Redesigning a minibinder against a protein adenylyltransferase

The target, a protein adenylyltransferase: MKSADEIRKILRECLPEIQKKYGVTSIGIFGSYARGEAAPASDIDIIVEFDKPIGWELVDLADYLESRLHHNVDLVIRRSLHPLIRDTILAEVQYA

The starting minibinder, 72 residues long: MRKFYVFKGFLKFARNLKRELKESGDPKKVIEKIEKALKEFEELKKEDPELYKYYEPYVPFLKIFLKKLKSQ

Backbone model:
């Protein structure tokens, strides 16, 4: 099971391609993997920002990240976080 | 934590729609499912506005999906 640091390294390596192809401006992890509390079945919670709204490419991005991480991900758009929980999520985010 | 539940449901929903479109090649059924989801979000907005705020940011993505399907 990958550590938060290992996941961030992989995401950092992906960042030039996903910036160019999908308009990703930042990417990070949160949730159980960021806290070091992940179980083997836990998805990797990934938060992203985009320079503009995208369509189906959201699914393609998630598929790409899963292939690089060899693990299931859940992809969250940073601007879509509800204000009431945003600070809680962002406090634990580890950006690539 | 309800946000994580909601977000996981959305990505899975989107993945299923994309797979259905690819396998069937029939955008009409996928369009209908997206329109149904948008309708359900509009009803949720009326019935439980606080819960709707967790789904609201995904509405523009669904509308982009719909627009692209209808323009093809």
């Amino acid at each position: 099971m990958k550590s938060a640091d290992e996941i961030r390294k992989i995401l950092r390596e992906c960042l030039p391609e996903i910036q160019k192809k999908y308009g990703v401006t930042s990417i990070g992890i949160f949730g159980s993997y960021a806290r070091g509390e992940a179980a083997p079945a836990s998805d990797i919670d990934i938060i992203v920002e985009f320079d503009k709204p995208i369509g189906w490419e959201l699914v393609d991005l998630a598929d790409y990240l899963e292939s690089r991480l060899h693990h299931n991900v859940d992809l969250v758009i940073r601007r879509s976080l509800h204000p009431l929980i945003r600070d809680t999520i962002l406090a634990e985010v580890q950006y690539a | 934590m309800r946000k994580f539940y909601v977000f996981k449901g959305f990505l899975k929903f989107a993945r299923n729609l994309k797979r259905e479109l690819k396998e069937s090649g029939d955008p009409k059924k996928v369009i209908e499912k997206i329109e149904k989801a948008l309708k359900e979000f509009e009803e949720l907005k009326k019935e439980d506005p606080e819960l709707y705020k967790y789904y609201e940011p995904y509405v523009p993505f669904l509308k982009i999906f719909l627009k692209k399907l209808k323009s093809q």

The binder's helices 1 and 3 cover a largely hydrophobic site that includes the target's I54, W56, L58, V59 and I77, bordered by its acidic E57, D60, D63 and E66. All structures and binding outcomes here are computed rather than measured. Each variant is built from the incumbent, the best design so far, and compared with it.

The first variant combines F7H, R15M and Y58Q. Loop residue F7 touches target V76 and L81; R15 in helix 1 meets target V59 and forms salt bridges with D63 and E66; Y58 in helix 3 touches target I77. The variant shows poorer predicted binding and is dropped. It cannot be placed reliably on the target, so lost packing and charge pairing are only plausible causes.

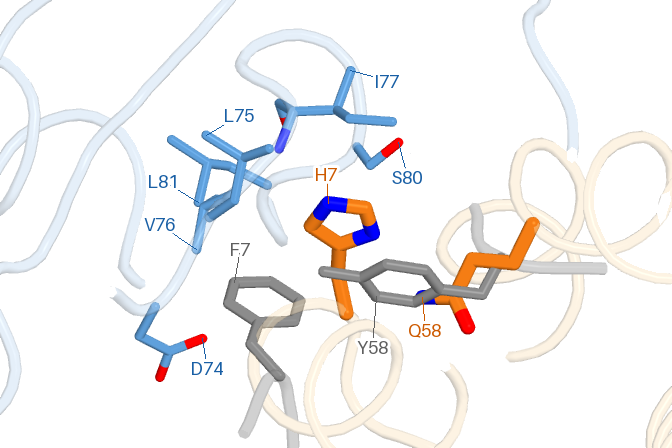
F7H and Y58Q near target V76, I77 and L81, with old side chains gray, new ones orange and target residues blue. Throughout, dashed lines are the polar contacts of just the one model drawn; a bond that most other predictions lack is treated as absent in the text.

F7M changes the same loop residue, while F65S removes a helix 3 ring lying against target G55 and W56. The modelled association is about as strong as the incumbent's, and neither substitution is kept. M7 only grazes target S80, but S65 still meets W56. New contacts may compensate: binder L11 reaches target L58, and binder F61 forms a backbone hydrogen bond with target I54.

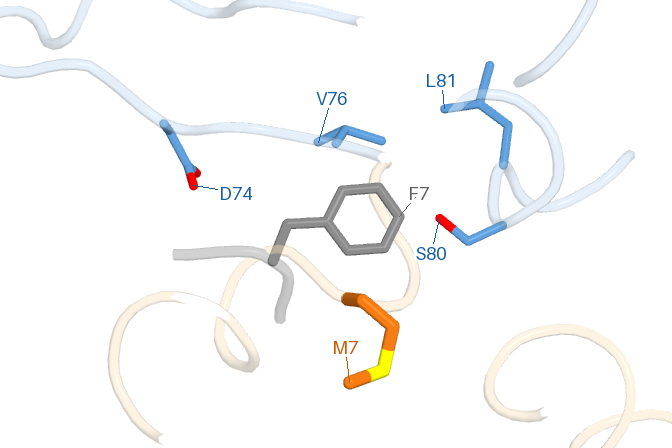
F7M near target V76, S80 and L81.

F4N alters a loop residue without lasting target contact, and F61L a helix 3 residue resting on target I54 and I77. The predicted outcome is essentially unchanged affinity, so the incumbent stays. L61 keeps both partners, suggesting that these contacts do not require a ring.

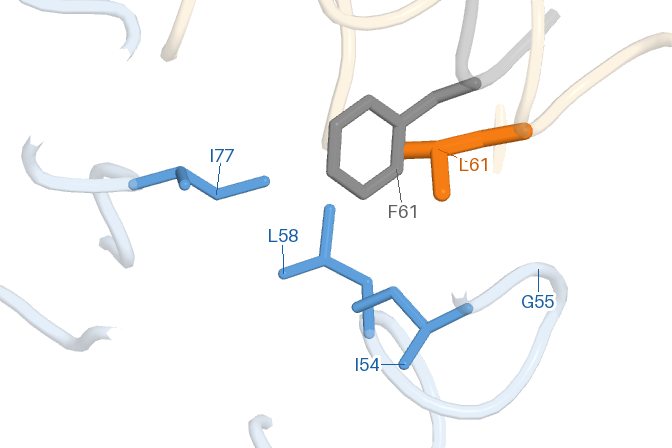
F61L near target I54, L58 and I77.

K8E, L17F and K18V all fall in helix 1. K8 brushes target D45 and D74, L17 touches target W56, and K18 lies across target W56 and V59 while pairing with D60. This variant is predicted to be by far the weaker binder and is discarded. Its placement is uncertain, but removing two positive charges and adding a negative one probably suits this acidic surface poorly.

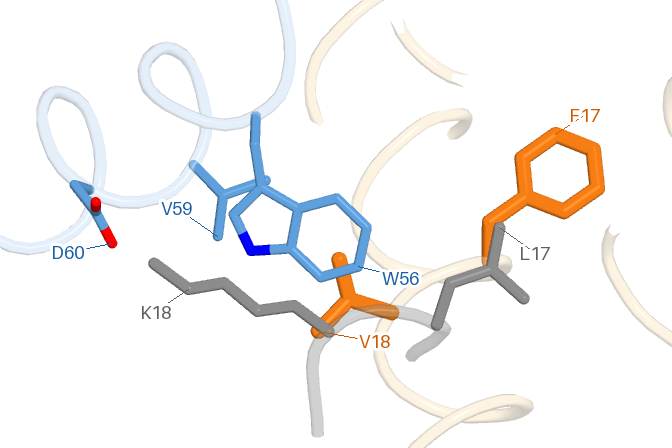
K18V and L17F near target W56, V59 and D60.

A14L enlarges a helix 1 residue that just reaches target W56 and V59, and R15W replaces the partner of target D63 and E66. The variant shows much poorer computed binding and is set aside. No dependable arrangement emerges; lost salt bridges, crowding or both could be responsible.

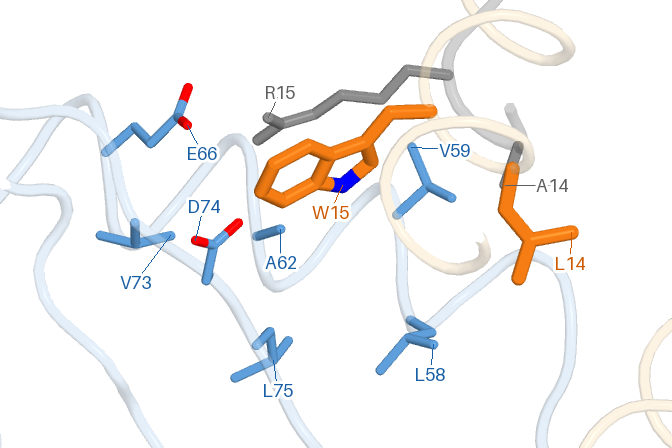
R15W and A14L near target V59, A62 and E66.

L17R and K18M change two neighbours of target W56, the latter also paired with D60, while E50L changes a helix 3 residue with no stable contact. The modelled association is weaker, and the incumbent stands. The new contacts cannot be assigned, though methionine cannot form a salt bridge, and arginine may fit poorly where leucine covered the tryptophan.

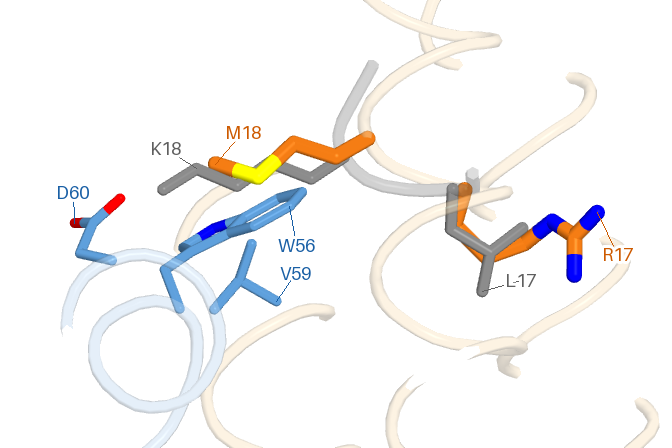
K18M and L17R near target W56, V59 and D60.

K3S alters a loop residue that makes no regular contact, and R15D reverses the charge facing target D63 and E66. The prediction is a large loss of affinity, and both are rejected. The binding geometry is unresolved, but repulsion between the aspartate and those carboxylates is a reasonable inference.

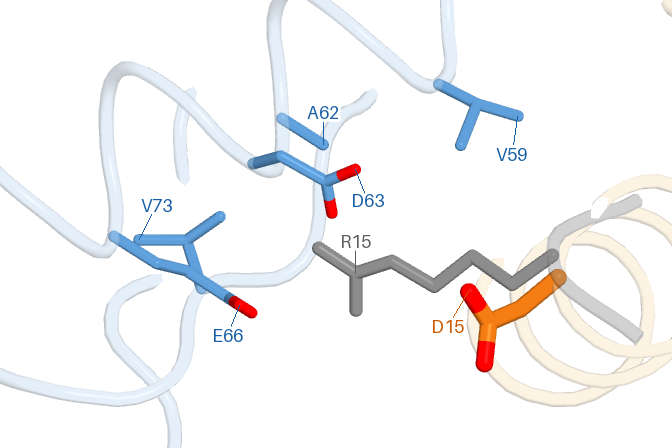
R15D near target D63 and E66, with the variant laid onto the earlier design's pose.

K18R, Y58H and K68Q come together. K18 touches target W56, V59 and D60, Y58 touches target I77, and K68 in helix 3 forms a salt bridge with target E57. The variant is predicted to be much the stronger binder and becomes the incumbent. R18 keeps the lysine's contacts and adds a hydrogen bond to the backbone of target W56. Q68 lies against that tryptophan and hydrogen bonds to its backbone and to target E57. H58 meets target S80, while binder F10 and L11 gain target I77 and L75, respectively. The hydrogen bonds may anchor both helices around W56, although no substitution can be credited alone.

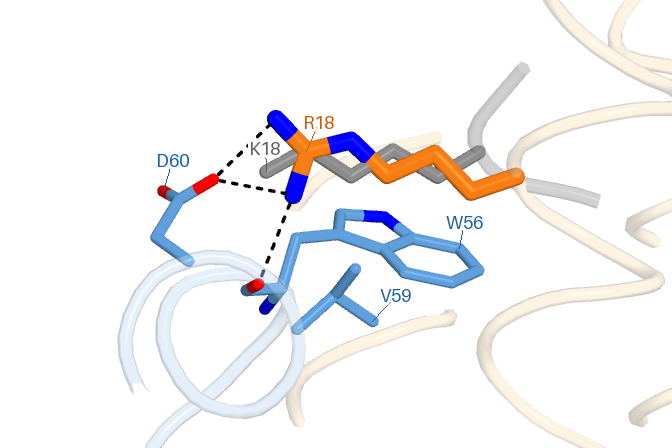
K18R near target W56, V59 and D60.

L11F enlarges a helix 1 residue touching target A62 and L75, and F61M replaces a ring now nestled among target F50, P53, I54 and I77. The variant shows poorer predicted binding and is not kept. F11 adds target L58 and D74, but M61 retains only I54 and I77. Binder F10 also loses target L58 and I77, and R18 loses its hydrogen bond to the target backbone. These losses may outweigh the added packing.

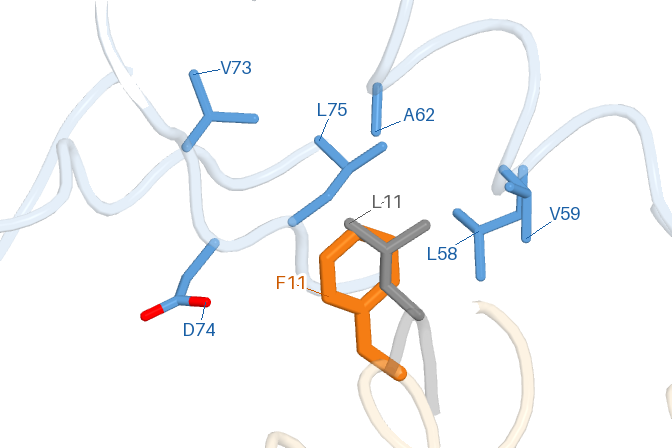
L11F near target L58, A62, D74 and L75.

F7I, I64E and F65Y alter the loop and helix 3. In the incumbent, F7 touches target F30, V76, L81 and I85, I64 covers target P53 through G55, and F65 meets target G55 and W56. The modelled association is far weaker, so the incumbent remains. The binder shifts: Y65 still meets W56, but I7 and E64 hold no lasting contact, and L17 leaves the tryptophan. Lost hydrophobic packing probably costs more than a new salt bridge between binder K12 and target D43 repays.

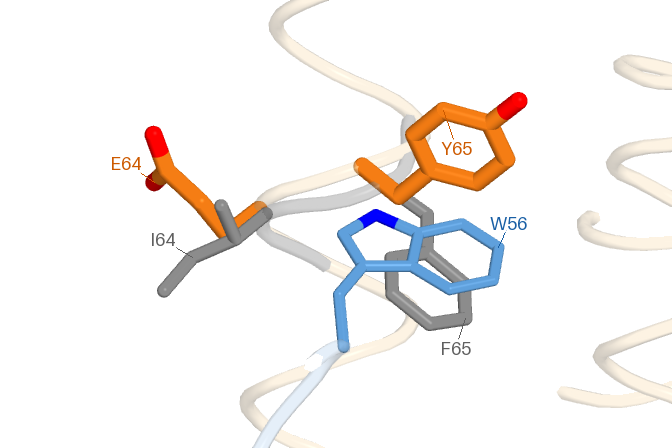
F65Y and I64E with target W56, the old binder laid onto the new pose.

L11F is now paired with P57V. L11 touches target A62 and L75, and P57 in helix 3 touches target R79 and S80. The predicted outcome is a gain of affinity, and both are carried forward. F11 adds target L58, while V57 keeps the proline's partners. Binder K8 gains target D74, I34 reaches target W56, and F65 makes a backbone hydrogen bond to it, though F10 and H58 lose target I77 and S80. The ring may fill its space better, and the contrast suggests that F61M hurt the earlier pairing, but P57V could also be contributing here.

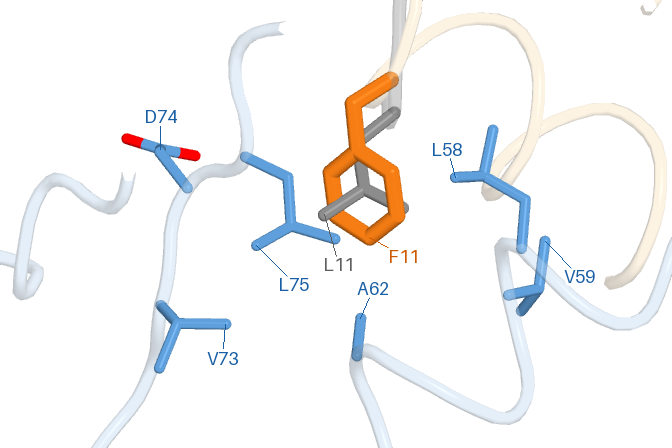
L11F near target L58, A62 and L75.

F11L, F65D and L69F follow. F11 sits against target L58, A62 and L75, F65 against target G55 and W56, and L69 in helix 3 against W56 too. The variant is expected to be far the weaker binder and is dropped. L11 trades target L75 for V59, F69 keeps W56, and D65 scarcely reaches it. Binder V30 and I34 also lose the tryptophan, suggesting that a carboxylate at 65 disturbs its nonpolar surroundings.

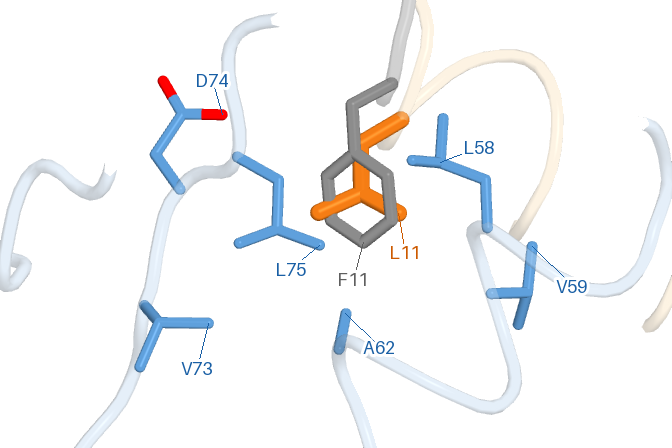
F11L near target L58, V59, A62 and L75.

F61M and F65L replace two rings, the first touching target F50, P53, I54 and I77, the second G55 and W56. The variant shows poorer computed binding, leaving the incumbent in place. L65 preserves its contacts, whereas M61 loses target F50, and binder I34 loses W56. Both variants carrying F61M lack its F50 contact, which makes that a likely cause.

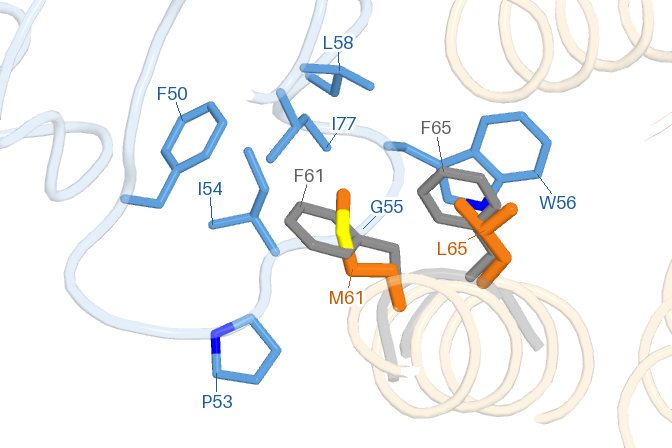
F61M and F65L near target F50, I54, W56 and I77.

F11L and R18K restore starting residues alongside A14V. F11 touches target L58, A62 and L75, A14 skims target W56, L58 and V59, and R18 engages target W56, V59 and D60. The modelled association is much weaker, and all three are discarded. V14 settles against W56 and V59, but L11 loses L58 and K18 lacks the hydrogen bond to the target backbone. The two reversions plausibly outweigh any benefit from valine.

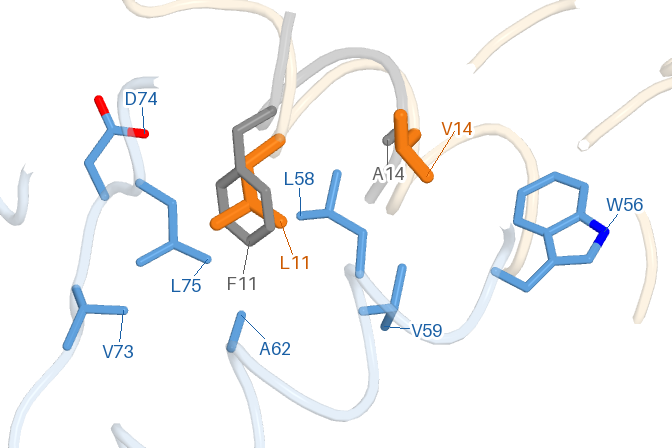
F11L and A14V near target W56, L58, V59 and L75.

A14V is next combined with F65L. A14 has only glancing contact with target W56, L58 and V59, while F65 covers target G55 and W56. The prediction is a gain of affinity, making this the incumbent. V14 rests on W56 and L58, and L65 keeps the ring's packing partners without its backbone hydrogen bond. Binder L21 gains target W56, and Y55 and H58 gain target S80, while R15 loses V59 and I34 loses W56. A larger residue at 14 and a smaller one at 65 may complement each other around the tryptophan.

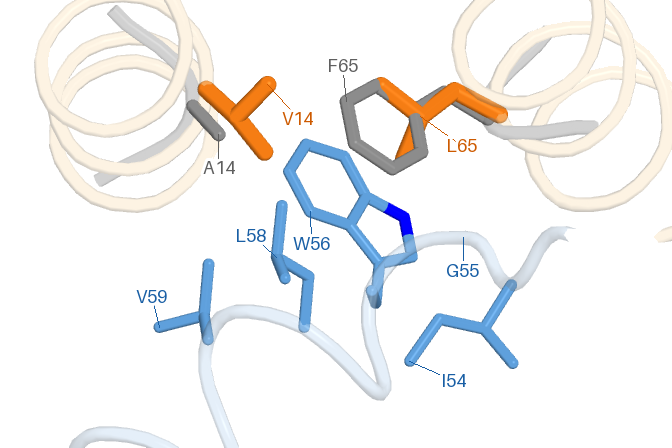
F65L and A14V near target G55, W56 and L58.

P27I, L51F and I64V span helices 2 and 3. P27 has no persistent target contact, L51 brushes target H82, and I64 covers target P53 through G55. The variant is predicted to be neither clearly stronger nor weaker and is not adopted. I27 and F51 make no lasting contact, and V64 keeps the isoleucine's partners, which may explain the tolerance. Binder L21 and V30 lose target W56 at no evident cost.

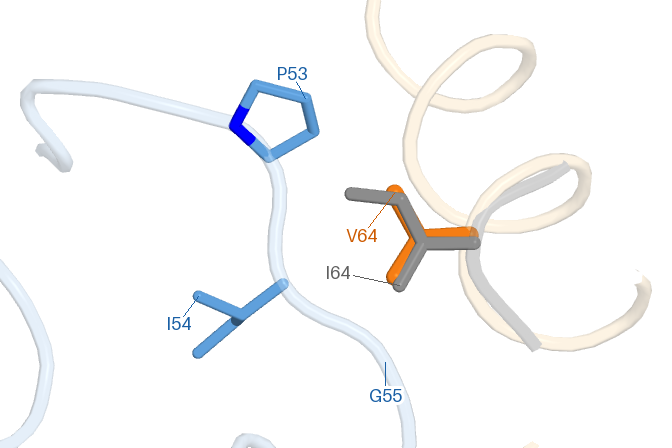
I64V near target P53, I54 and G55.

The best design overall carries L11F, A14V, K18R, P57V, Y58H, F65L and K68Q, and is predicted to bind far better than the start, with a confidently modelled interface.

Its sequence: MRKFYVFKGFFKFVRNLRRELKESGDPKKVIEKIEKALKEFEELKKEDPELYKYYEVHVPFLKILLKQLKSQ

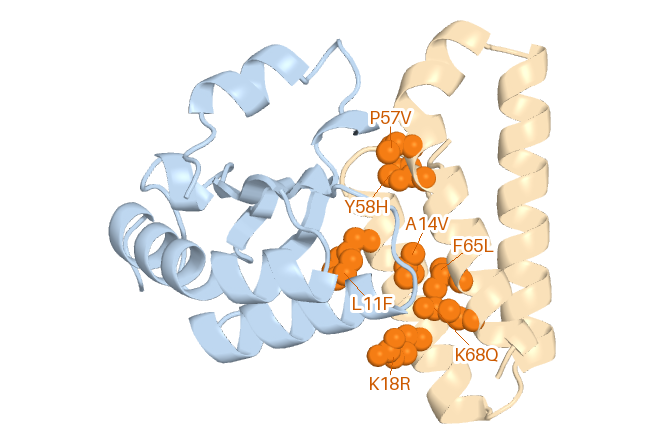
The final complex, with the target pale blue, the binder pale orange and side chains that differ from the start as orange spheres.

The predictions favor a binder that surrounds target W56 with nonpolar side chains, here V14, L17, L21, V30, L65 and L69, while R18 and Q68 hydrogen bond to its backbone. They favor phenylalanine at 11 against target L58, A62 and L75, phenylalanine at 61 reaching target F50, and hydrophobic residues at 7 and 64. Along the acidic border, they favor positive charge: K8 for target D45, R15 for D63 and E66, and R18 for D60.

Because substitutions come in groups, these individual preferences remain inferences. With that caution, the predictions argue against removing or reversing those positive charges, placing acidic residues at 64 or 65, and using methionine at 61.